Interviewer: What surface does this minibinder cover?

Designer: It covers two helices and the neighbouring loops of a divalent cation transporter from Alteromonas, using its own first and second helices. Every structure and binding effect we discuss is computed, not measured.

Interviewer: The target sequence is: MSLRVVLCTAPNKAIAQQIANSLVAEKLAACVNIISGIESVYEWQDQIETDQEYQLIIKTASTCLDNAFQCVCALHPYDVPEWIVLDACASEQYGMWMRNVLNNH

The 83-residue starting binder is: GLEEFQVFLAPEIGKLISEFREELYRHVSDPERRSRLLSEFFKDLAVIRKELTRRYKRTGSAEGAGAEVEALAAKYRARAAAQ

A model of the two together, with the target as the first chain:
Amino acid sequence: MSLRVVLCTAPNKAIAQQIANSLVAEKLAACVNIISGIESVYEWQDQIETDQEYQLIIKTASTCLDNAFQCVCALHPYDVPEWIVLDACASEQYGMWMRNVLNNH
Amino acid sequence: GLEEFQVFLAPEIGKLISEFREELYRHVSDPERRSRLLSEFFKDLAVIRKELTRRYKRTGSAEGAGAEVEALAAKYRARAAAQ
């Protein structure tokens, strides 16, 4: 299993917390960071929009990605939630901890 | 409002996901079967959540939303128990 970090935003704290709690409880993520106070700037219908959101940083593995994404889709109010997958290398001890948590499926 | 509806529905779905995982571990020993059933449940939850959100946007009513997600979860719990 290869380690992954996933970037995913949520529109408010309650949704962010529910996603994080569900991913960890279902062993689809070893850890989720929730960062408040982010601004998302993007173009929508030819207008520059700015939204206040929460950034989730999801620490997981390649074998969990599909189920983790589907879990997020079940909870997330957006039709197309942000899901940007990054390859990751961790320190030996931290990576072992992640793999042990995620292998207890 | 819509935000209030989302904050109402998400913990209900989260609770049902947790309950279904417990049923899977109780009744289904094959990890691959557990993963597939969980993925199917998540997909159906996402569909019904989108439908319930659209209904709320049109009607302003959350009536029956909790019961519909519970009915779906009960169906999946029964499928797990039949394994």

Each round makes a replacement in the running best binder and is judged against it. With glycine 14 to lysine, would the binder lose grip?

Designer: Yes, its predicted grip loosens sharply. Gly14, on the first helix, grazes the target's Gln18, Ser22 and Leu75. With lysine, no reliable bound arrangement emerges, probably because a long side chain cannot fit where the helices come so close.

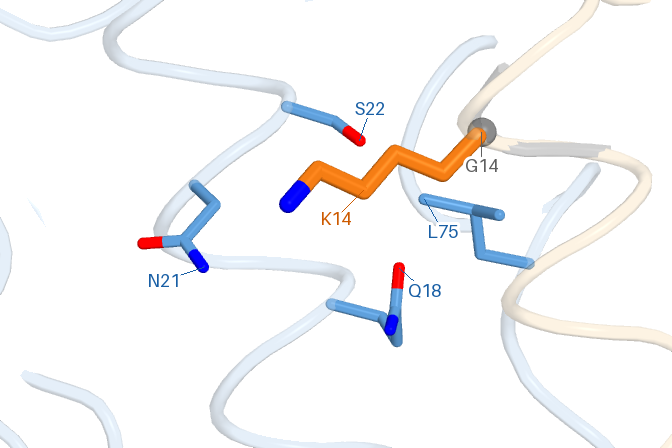
Glycine 14 to lysine is shown with the old residue gray, the new one orange, and target Gln18, Asn21, Ser22 and Leu75 blue. In every panel, a dashed line is a polar contact in that particular model; only those that persist from model to model count as bonds in the text.

Interviewer: Does serine 18 to histidine do anything to binding?

Designer: Yes, it greatly strengthens predicted binding. Serine hardly reaches the target's Glu26 from the first helix, whereas histidine rests against it and forms a hydrogen bond. The longer polar side chain seems to bridge the gap, and His18 joins the running best.

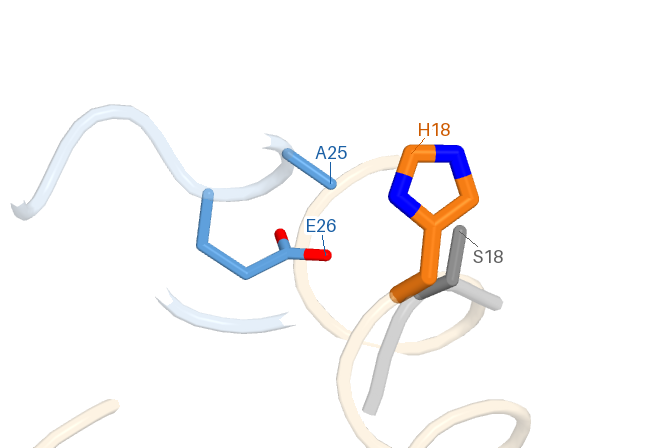
Serine 18 to histidine appears beside target Ala25 and Glu26.

Interviewer: How would alanine 10 to glutamine change the interaction?

Designer: It is expected to weaken it severely. Ala10, on the first helix, sits against the target's Gln18, and the glutamine variant cannot be placed with confidence. The space may hold little more than a methyl group.

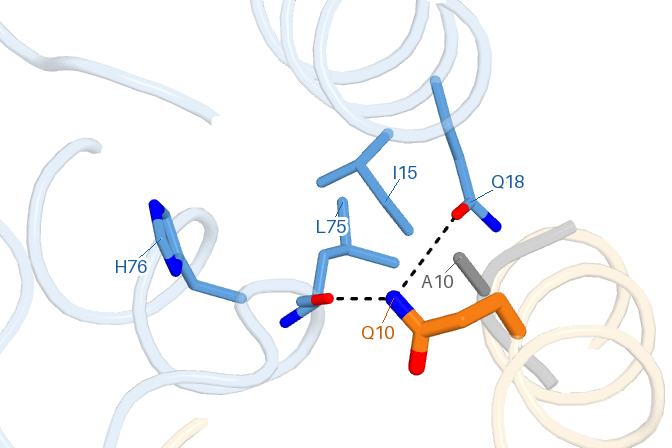
Alanine 10 to glutamine is drawn with target Ile15, Gln18, Leu75 and His76.

Interviewer: Would isoleucine 48 to glutamate cost the binder grip?

Designer: No, the modelled grip tightens, and Glu48 is carried forward. Neither residue at this second-helix position keeps in touch with the target, so the contacts don't explain the gain.

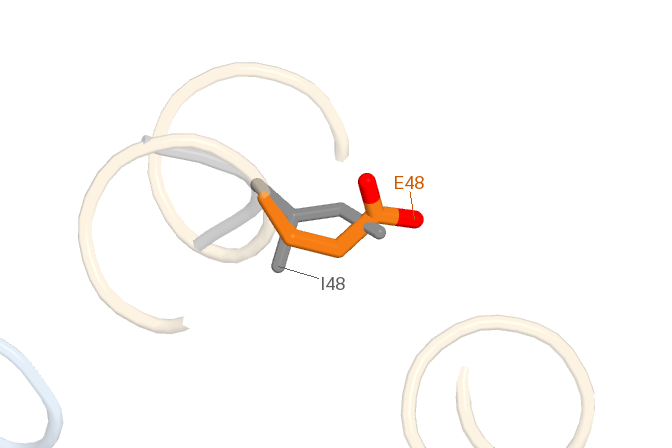
Isoleucine 48 to glutamate is shown with no target residue near enough to draw.

Interviewer: Does phenylalanine 42 to isoleucine affect binding at all?

Designer: Yes, computed binding is far weaker. From the second helix, Phe42 nestles among the target's Leu28, Asn67, Gln70 and Cys71, and isoleucine retains only Gln70. The binder's Leu45 and Arg49 also lose their packing on target Ala74 and Leu75, respectively, and its Arg21 loses a hydrogen bond to the target's Glu26 backbone. A shorter, branched side chain apparently cannot fill the ring's place.

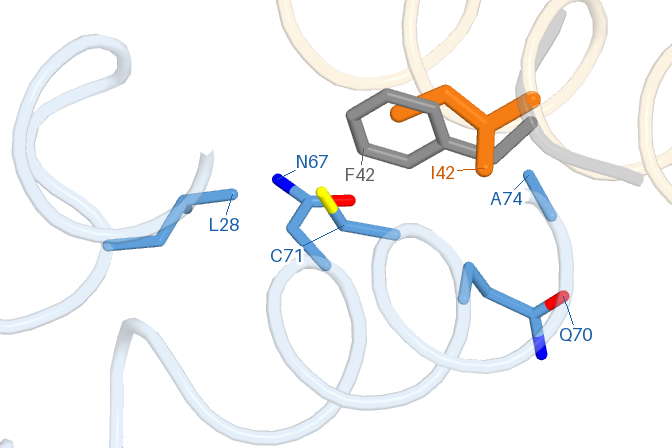
Phenylalanine 42 to isoleucine appears with target Leu28, Asn67, Gln70, Cys71 and Ala74.

Interviewer: What would arginine 34 to lysine do to the interaction?

Designer: It would weaken it, by prediction. Arg34, on the second helix, brushes the target's His105, while lysine makes no lasting contact. Both are positive, so arginine's reach may matter, though so faint a contact is thin evidence.

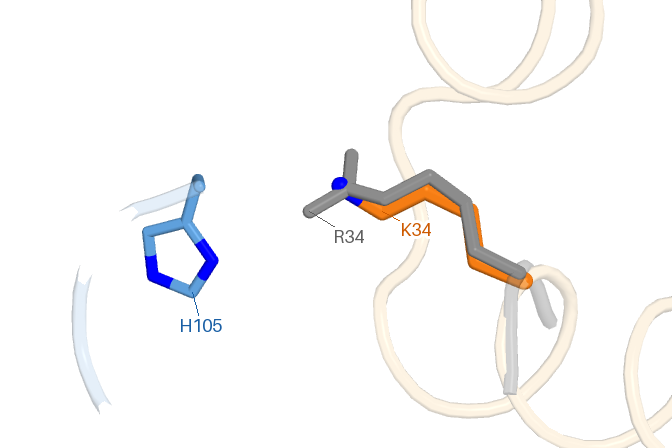
Arginine 34 to lysine is shown near target His105.

Interviewer: If phenylalanine 42 to tryptophan were made, would the grip loosen?

Designer: Yes, the predicted loss is large. Phenylalanine's fit against the target's Leu28, Asn67, Gln70 and Cys71 gives way to a complex with no dependable arrangement. Tryptophan is aromatic too, but its double ring is probably too bulky.

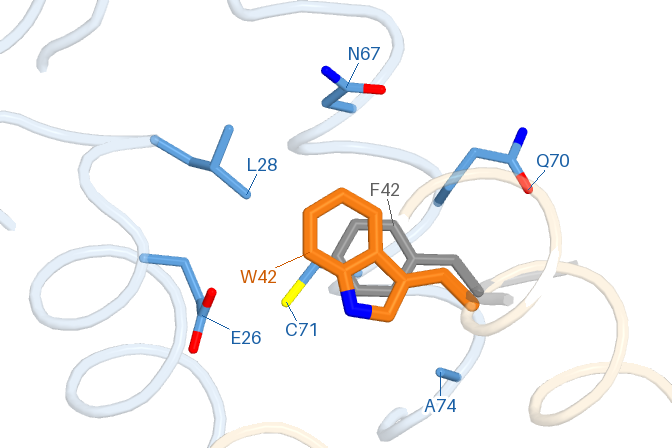
Phenylalanine 42 to tryptophan is drawn with target Glu26, Leu28, Asn67, Gln70, Cys71 and Ala74.

Interviewer: Does glutamine 6 to isoleucine make any difference?

Designer: Yes, it weakens modelled binding. Gln6, early in the first helix, leans on the target's Pro77. Isoleucine keeps that contact and adds target Ile15, but the binder's Glu3 loses its hydrogen bond to target Asn12. The added hydrophobic contact may not repay that loss.

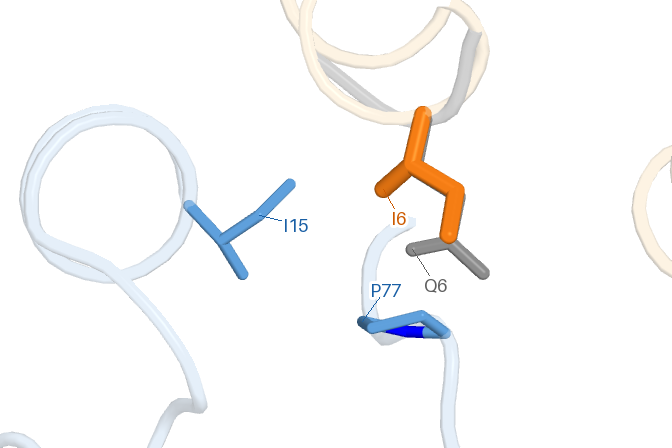
Glutamine 6 to isoleucine appears beside target Ile15 and Pro77.

Interviewer: How would arginine 21 to glutamine alter the interaction?

Designer: It likely wouldn't, as predicted binding is about the same. Arg21, on the first helix, lies against the target's Glu26, forming a salt bridge and a hydrogen bond to its backbone. Glutamine keeps only the packing, which suggests the charge pairing is dispensable. The running best keeps arginine.

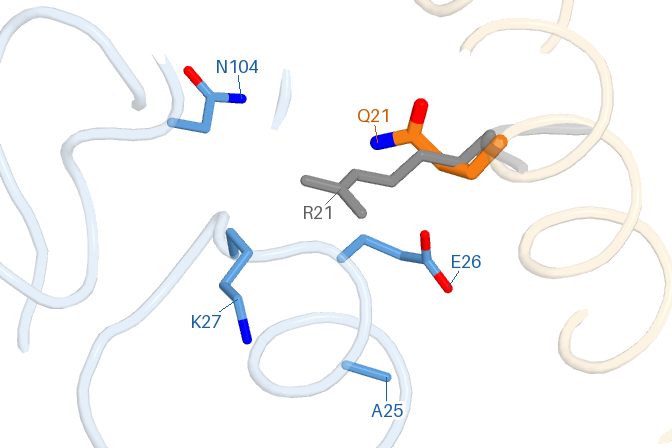
Arginine 21 to glutamine is shown with target Ala25, Glu26, Lys27 and Asn104.

Interviewer: Would proline 11 to alanine loosen the binder's hold?

Designer: No, the computed hold tightens, and Ala11 enters the running best. Both residues only skim the target's Gln18. Elsewhere, the binder's Val7 gains contact with target Ile15, while its Arg49 leaves target Pro77. Proline lacks the backbone hydrogen that helices use for bonding, so alanine may let the first helix settle better.

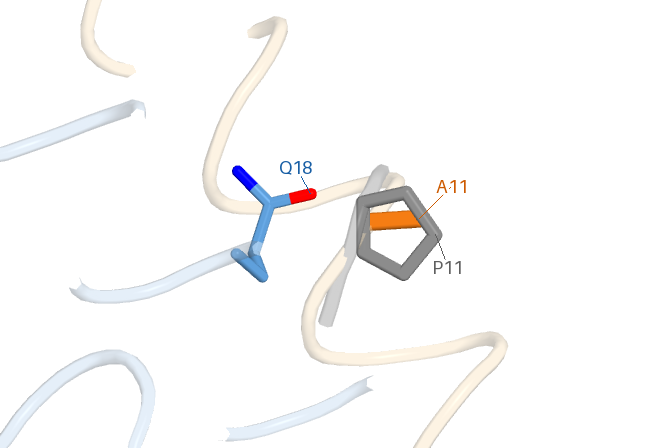
Proline 11 to alanine is drawn beside target Gln18.

Interviewer: Does tyrosine 25 to serine do anything to binding?

Designer: Not really, it's predicted to be neutral, and tyrosine stays. Late in the first helix, Tyr25 rests on the target's His105 and hydrogen-bonds to its backbone. Serine gives up both contacts. His105 ends the target chain and may be too mobile to offer much anchorage.

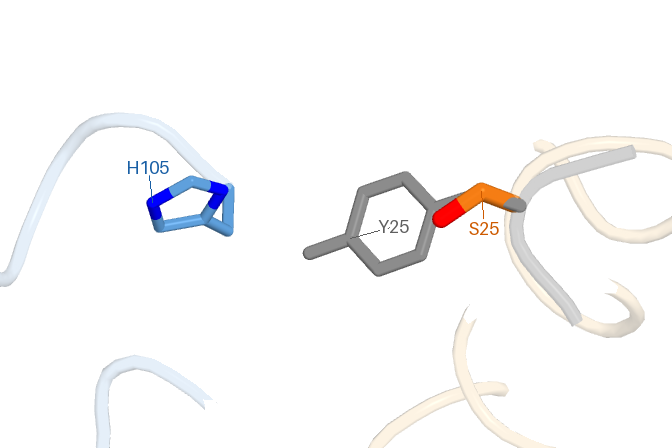
Tyrosine 25 to serine appears near target His105.

Interviewer: How would glycine 14 to tryptophan change the interaction?

Designer: It would weaken it greatly in the model. Where glycine lightly meets the target's Gln18, Ser22 and Leu75, tryptophan presses on target Asn21 and Ser22, and the binder's Arg49 loses its hydrogen bond to the backbone of target Ala74. As with lysine, bulk here probably props the helices apart.

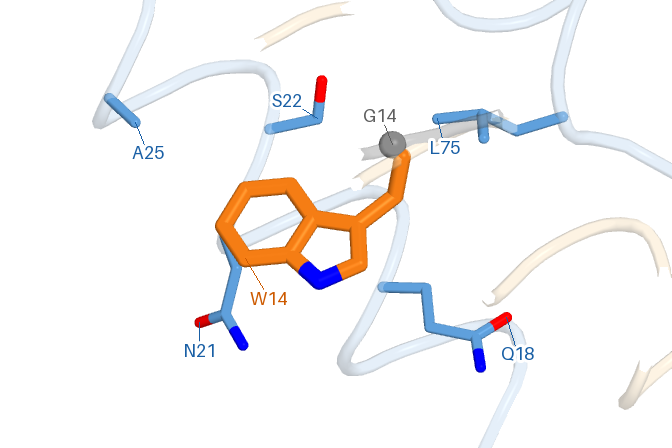
Glycine 14 to tryptophan is shown with target Gln18, Asn21, Ser22, Ala25 and Leu75.

Interviewer: With tyrosine 25 to arginine, would the binder lose grip?

Designer: No, its expected grip stays about the same, so the running best is unchanged. Arginine keeps the hydrogen bond to the target's His105 backbone but loses the packing. New hydrogen bonds join binder Arg21 to the backbone of target Asn104, and the backbone of binder Ser35 to target Asn67, without evident benefit.

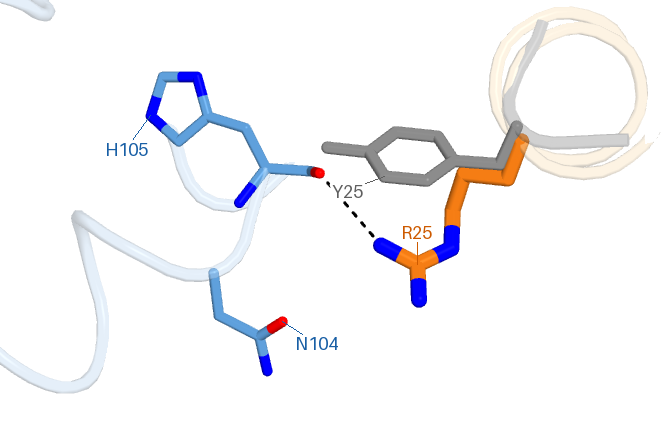
Tyrosine 25 to arginine is drawn with target Asn104 and His105.

Interviewer: Does arginine 21 to asparagine matter for binding?

Designer: Not really, the prediction is neutral and arginine remains. Asparagine hydrogen-bonds to the target's Glu26, in place of arginine's salt bridge, backbone bond and packing around target Glu26 and Lys27. As with glutamine, an uncharged polar residue seems sufficient.

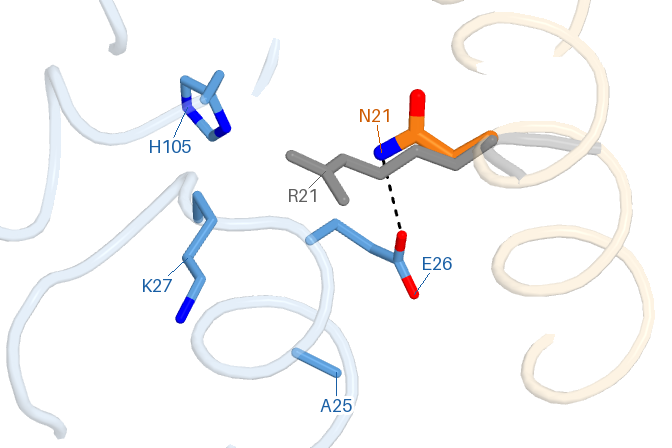
Arginine 21 to asparagine appears with target Ala25, Glu26, Lys27 and His105.

Interviewer: How would lysine 50 to serine affect the interaction?

Designer: Little change is predicted, and lysine is retained. Lys50, on the second helix, only just reaches the target's Asp79 in the running best, while serine hydrogen-bonds to it. That bond may merely replace one with water.

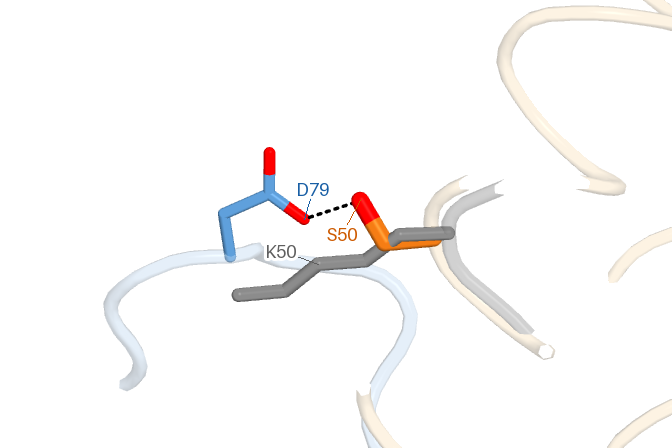
Lysine 50 to serine is shown beside target Asp79.

Interviewer: Would phenylalanine 42 to tyrosine loosen the grip?

Designer: No, the modelled grip is about equal, and phenylalanine stays. Tyrosine meets the same target residues, Leu28, Asn67, Gln70 and Cys71. The binder's Ser35 gains a backbone hydrogen bond to target Asn67, while its Ile17 and Leu45 come off target Leu75 and Ala74. Given isoleucine and tryptophan, a single six-membered ring appears to be what fits.

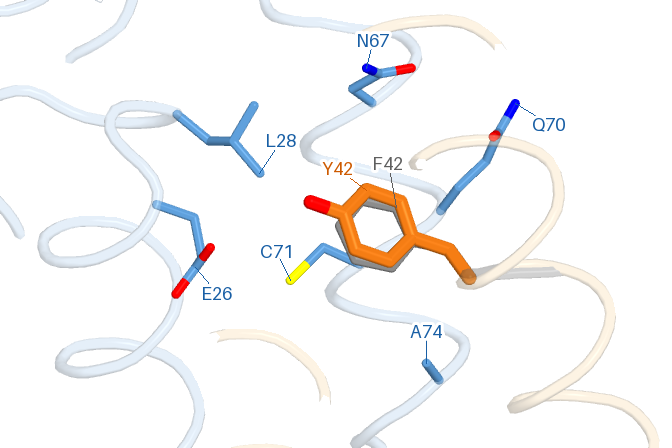
Phenylalanine 42 to tyrosine is drawn with target Glu26, Leu28, Asn67, Gln70, Cys71 and Ala74.

Interviewer: Which design ranks highest overall?

Designer: The one combining serine 18 to histidine, isoleucine 48 to glutamate and proline 11 to alanine. It is predicted to bind far better than the start, with a confidently modelled interface. Its sequence is: GLEEFQVFLAAEIGKLIHEFREELYRHVSDPERRSRLLSEFFKDLAVERKELTRRYKRTGSAEGAGAEVEALAAKYRARAAAQ

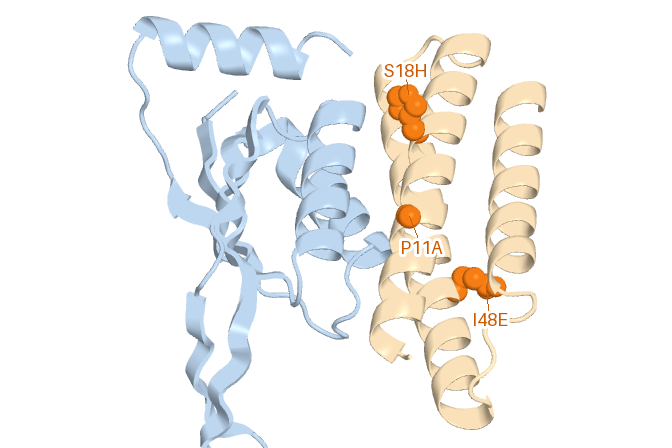
The whole final complex shows the target pale blue, the binder pale orange, and side chains that differ from the start as orange spheres.

Interviewer: So what does this target want from a binder?

Designer: The predictions favor phenylalanine or tyrosine at binder position 42, glycine at 14 and alanine at 10 where space looks tight, and histidine at 18 to reach target Glu26. They also prefer alanine at 11, glutamate at 48, glutamine at 6 and arginine at 34, for less certain reasons. The binder's Ile13, Ile17 and Leu45 cover the hydrophobic patch at target Ala74 and Leu75, and its Arg49 hydrogen-bonds to the backbone there, though no round varies them. Binder positions 21, 25 and 50 tolerate the polar alternatives tried. The choices to avoid, by prediction, are bulk at 10 or 14, proline at 11, and isoleucine or tryptophan at 42.